# Edits to a minibinder against an RNA polymerase sigma subunit from Hallella

The binder covered a largely helical surface of the Hallella RNA polymerase sigma subunit, where nonpolar side chains lay among acidic ones. All structures and binding effects described here came from computation rather than measurement.

Target sequence: MDALSNRLAAFLRLMRSSALLITDGDRANMDVLLTMLGALDKDIVESYFGLRNQAPQSVEQLAAKHHISVEQMQHIIDTDLRRIAISPEWQMMWRKLPELVKKRAEAMHL

Starting binder, 75 residues: PDYRRARQRILRAQRTLDPEEARRVARRIIRELRREILAAGGTRDGFLKLKAFASMARYRLKLFAREVRRRRAES

Binder helix 3 made most of the initial contacts, reaching from target Asp24 and Asp31 across Val32 and Leu33 to Pro88, Glu89 and Met92. Helix 2 lay against target Thr35 and Met36, and helix 1 against target Ile86 and Gln91.

1. M56Y ranked lower than the starting design. Binder Met56, on helix 3, had nestled among target Asn29, Val32, Leu33 and Glu89, whereas the variant could not be placed reliably. This site probably suited a flexible side chain better than a bulky ring.

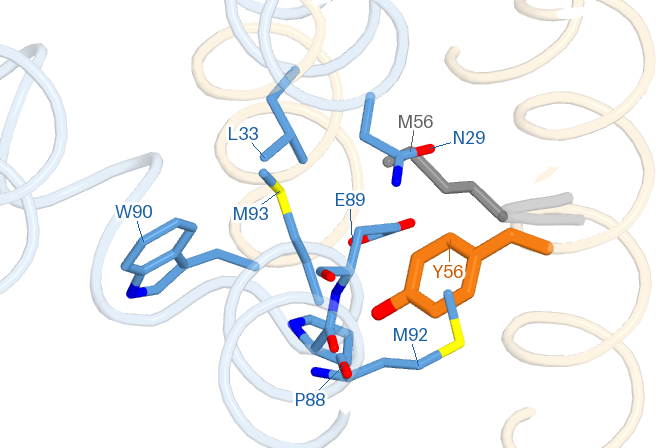
M56Y overlaid on the earlier pose near target Asn29, Leu33 and Glu89, with the old side chain gray, the new one orange and target residues blue. Each close-up shows one of several predicted models, with close polar atoms joined by dashes; some don't hold up in repeat predictions, and the text doesn't count them.

2. Q14R, Y59I and L63I together weakened the modelled interaction. Binder Gln14 had touched target Ile86, while binder Tyr59 and Leu63 shared target Pro88. The tyrosine also met target Met92 and hydrogen-bonded to Arg95, a bond isoleucine cannot make. The variant's pose was uncertain, and no single edit could be blamed.

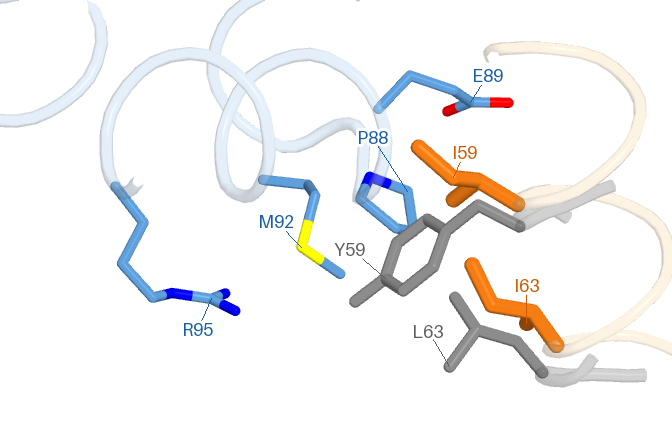
Y59I and L63I near target Pro88, Met92 and Arg95.

3. The variant with K49V, A52T and F53Y ranked lower. On binder helix 3, Lys49 had formed a salt bridge with target Asp31, Ala52 had rested on target Ala28 and Asn29, and Phe53 had grazed target Val32. No dependable pose emerged; losing the charge or crowding the alanine's site may have contributed.

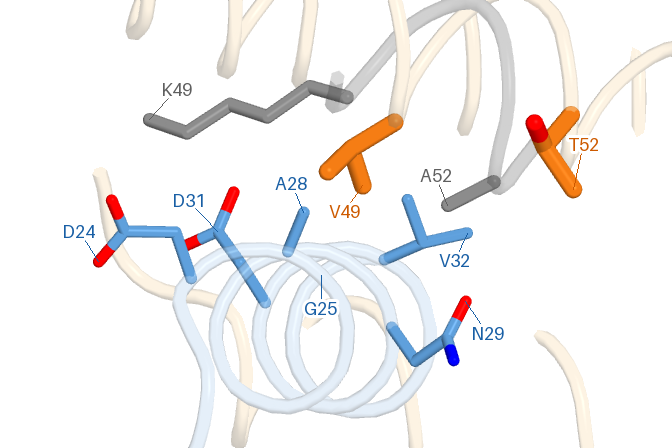
A52T and K49V overlaid on the earlier pose near target Ala28, Asn29 and Asp31.

4. With L48A, K49R and F53I, the modelled interaction got weaker. Binder Leu48 had leaned on target Asp24, next to the contacts made by binder Lys49 and Phe53. Arginine kept the positive charge, but alanine removed most of the leucine's packing surface. The new contacts could not be assigned with confidence.

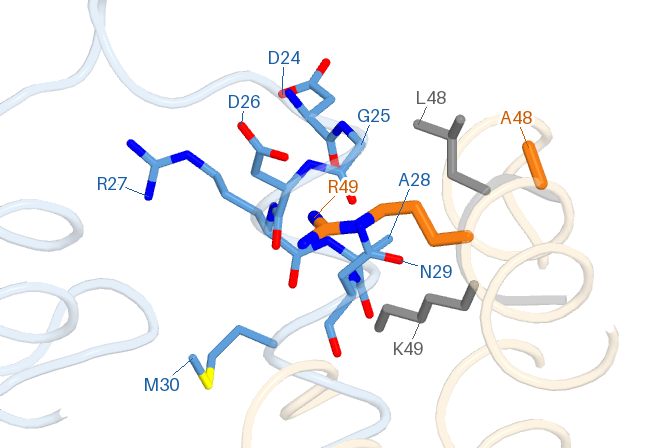
K49R and L48A overlaid on the earlier pose near target Asp24 and Ala28.

5. Y3Q, S55H and Y59N ranked lower as a set, leaving the starting design as the running best. Binder Tyr3 had lacked a stable contact, and binder Ser55 had only brushed target Met92. Removing the Tyr59 ring from target Pro88 and Met92 was therefore a plausible cause, although the variant's placement was unresolved.

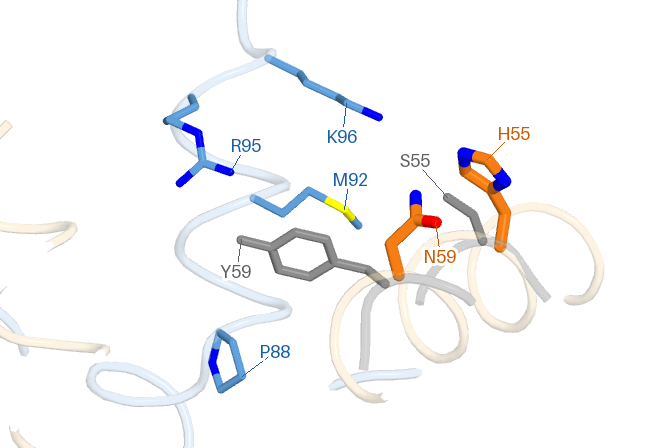
Y59N and S55H overlaid on the earlier pose near target Pro88, Met92 and Arg95.

6. R7M, L11I and E32S made the modelled interaction far stronger, and all three were carried forward. The pose shifted. On binder helix 1, Met7 settled against target Met36, where the arginine had made no lasting contact. Binder positions 11 and 32 gave up target Gln91 and Thr35, respectively. Binder Arg4 took over from binder Arg28 in touching target Gly38 and hydrogen-bonding to the Met36 backbone. Nonpolar packing between the methionines may have favored this arrangement, but the edits were not tested separately.

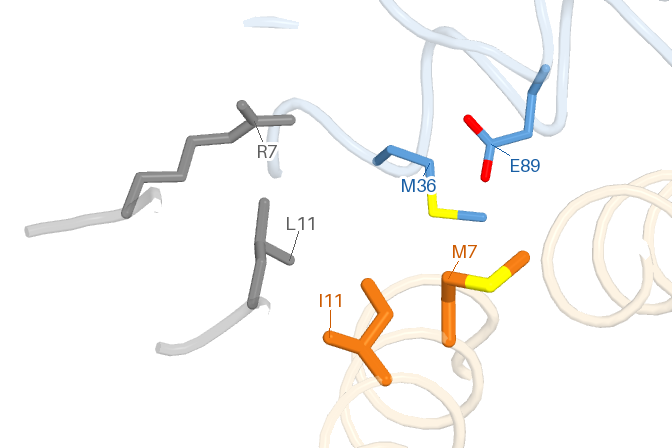
R7M and L11I near target Met36 and Glu89, with the earlier binder overlaid on the variant's pose.

7. Combining L48Q, F53Q and L63A gave a variant that ranked far lower than the new running best. Binder Leu48 had contacted target Asp24, Phe53 target Val32 and Met36, and Leu63 target Pro88. Stripping nonpolar surface from three points on helix 3 may explain why no reliable pose remained.

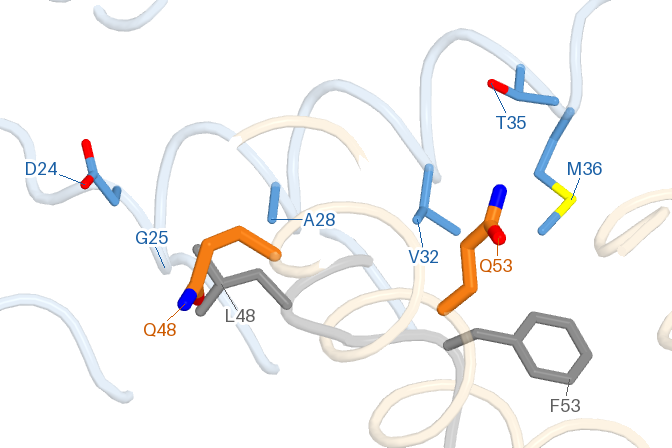
F53Q and L48Q overlaid on the earlier pose near target Asp24, Val32 and Met36.

8. Y3W, R4M and Y59S left the modelled interaction far weaker. Binder Tyr3 had only skimmed target Thr35 and Met36. The other two edits removed the arginine that bonded to the target Met36 backbone and the ring that covered target Pro88 and Met92. Either loss could have mattered, but the pose was too uncertain to tell.

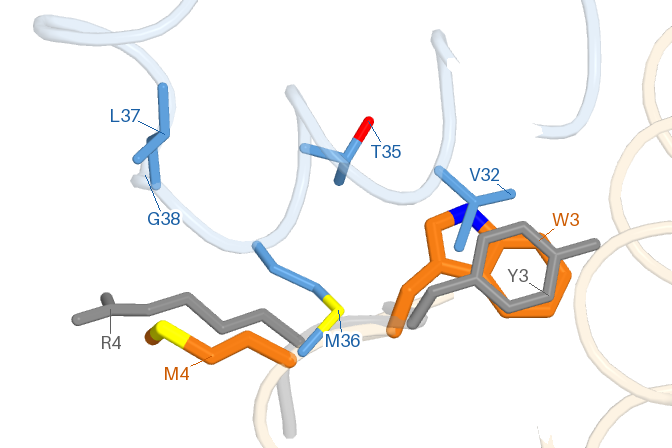
R4M and Y3W near target Thr35, Met36 and Gly38.

9. L48K alone ranked far lower. Binder Leu48 had packed against target Asp24, which the lysine scarcely reached despite its opposite charge. Binder Met7 gained target Glu89, but the binder lost the Arg4 hydrogen bond, the Arg44 salt bridge to target Asp24 and the Ala52 contact with target Ala28. Packing at position 48 appeared to matter more than charge pairing.

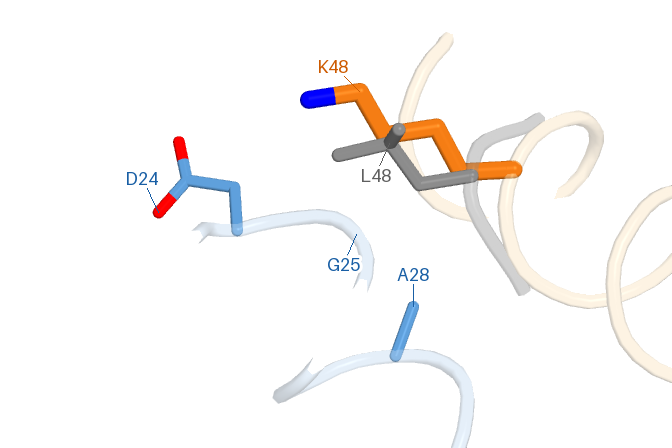
L48K near target Asp24, Gly25 and Ala28.

10. A73E left the ranking essentially unchanged and was not kept. Neither side chain, near the end of binder helix 3, engaged the target consistently.

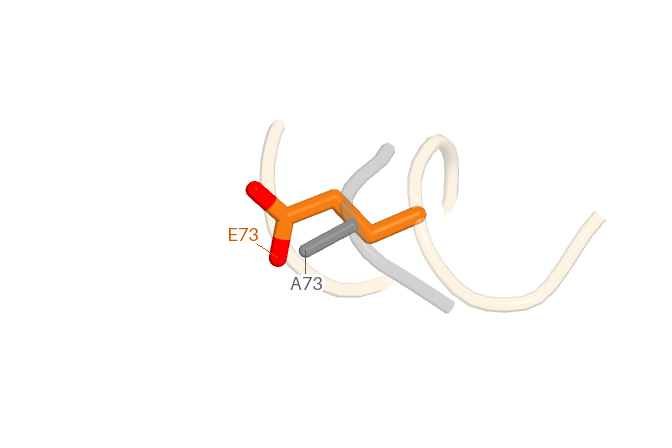
A73E, with no target residue close enough to be drawn.

11. After A52F, F53M and L63I, the modelled interaction was far weaker. Binder Phe52 reached target Asn29, Val32 and Leu33, the very residues that binder Met56 lost as it picked up target Met92. Binder Met53 only grazed target Val32, and position 63 lost target Pro88. The large ring may have displaced Met56, although its effect was not isolated.

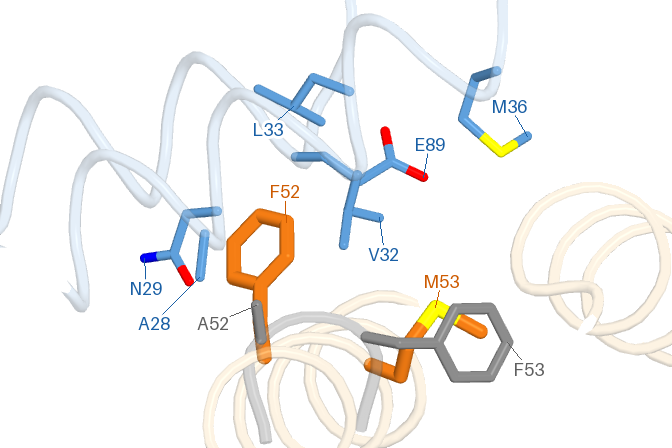
A52F and F53M near target Asn29, Val32, Leu33 and Met36.

12. The variant carrying Q14M, I37V and D45S ranked higher and became the running best. None of these binder positions, one on each helix, held a steady target contact before or after. Elsewhere, binder Arg60 gained target Pro88 and binder Ala52 lost target Ala28. The contacts did not clearly explain the improvement.

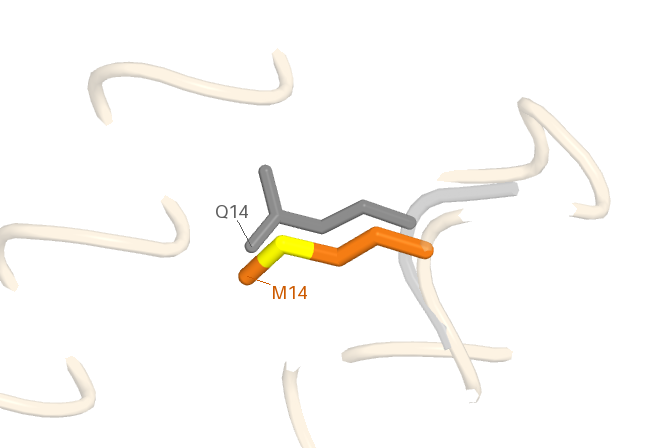
Q14M, with no target residue close enough to be drawn.

13. L48Q on its own weakened the modelled interaction. The glutamine still lay against target Asp24, but binder Arg44 stopped packing there. Together with L48K, this suggested a preference for leucine over polar side chains, even beside an acidic residue.

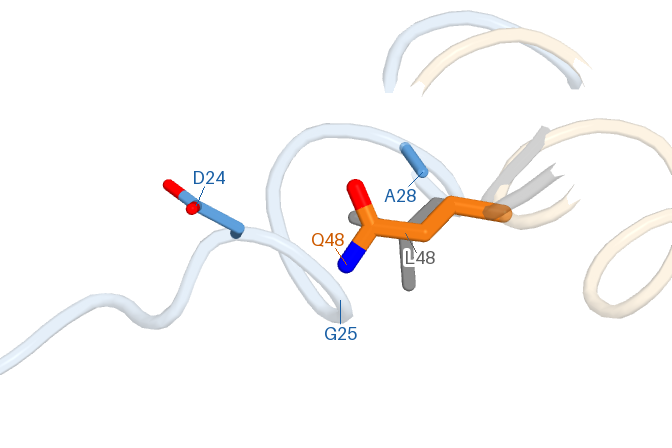
L48Q near target Asp24, Gly25 and Ala28.

14. R44K ranked about level with the running best and was not adopted. Binder Arg44, on helix 3, had packed against target Asp24 and formed a salt bridge with it, whereas lysine made no persistent contact. That bridge apparently contributed little.

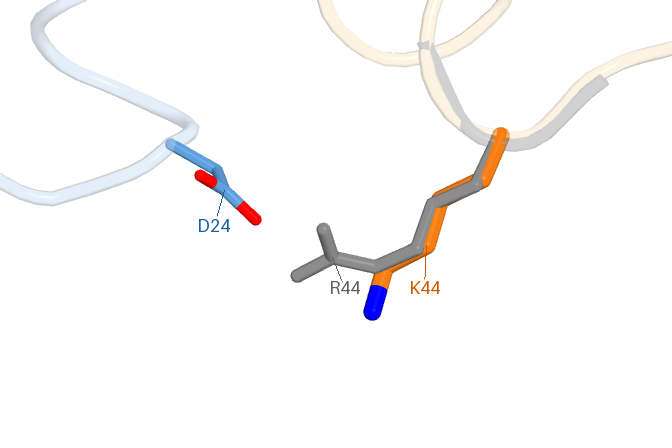
R44K near target Asp24.

15. F53V strengthened the modelled interaction and was carried forward. Binder Phe53 had touched target Val32 and Met36, and valine kept only the Val32 contact. Binder Arg4 gained target Thr35 and binder Arg60 gained packing against target Glu89, while binder Tyr3 left target Val32. The smaller nonpolar side chain may have let the surrounding helices settle more favorably.

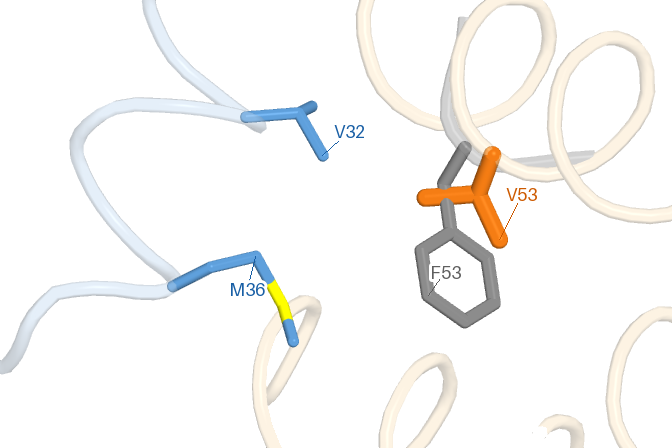
F53V near target Val32 and Met36.

16. R4E ranked lower. Binder Arg4 had spanned target Thr35, Met36 and Gly38 and hydrogen-bonded to the Met36 backbone; glutamate retained only packing against Met36. Its shorter side chain cannot donate a hydrogen bond to a backbone carbonyl, which probably contributed to the drop.

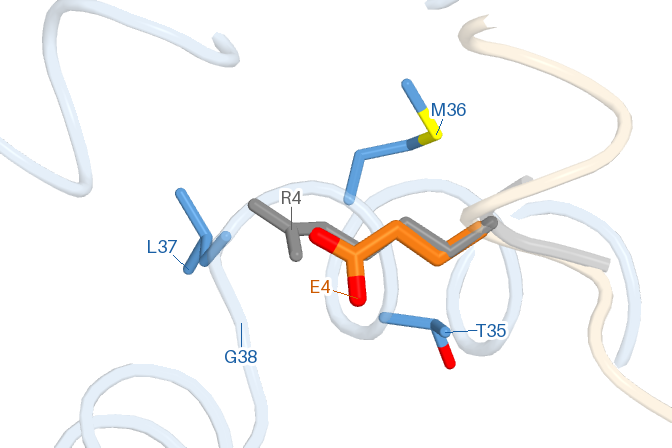
R4E near target Thr35, Met36 and Gly38.

The best design overall was variant 15, which carried R7M, L11I, Q14M, E32S, I37V, D45S and F53V. It ranked far higher than the starting design, and its interface was predicted with confidence.

Final binder: PDYRRAMQRIIRAMRTLDPEEARRVARRIIRSLRREVLAAGGTRSGFLKLKAVASMARYRLKLFAREVRRRRAES

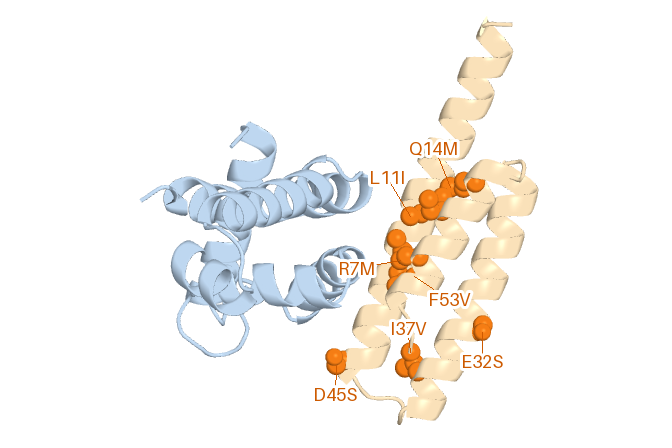
The final complex, with the target pale blue, the binder pale orange and side chains that differ from the start as orange spheres.

The predictions favored a binder with a largely nonpolar face on helix 3: leucine at 48 against target Asp24, a small residue at 52 against target Asn29, compact valine at 53 against target Val32, and flexible methionine at 56 against target Val32 and Leu33. Binder Tyr59 and Leu63 covered target Pro88, and the positively charged binder Lys49 and Arg60 paired with target Asp31 and Glu89. These four positions and position 52 were never edited alone, so their requirements were less certain. On helix 1, the favored design met target Met36 with nonpolar Met7 and a long hydrogen-bond donor, Arg4. The predictions argued against polar or charged residues at binder position 48, an acidic residue at 4, and bulky rings at 56 and probably 52.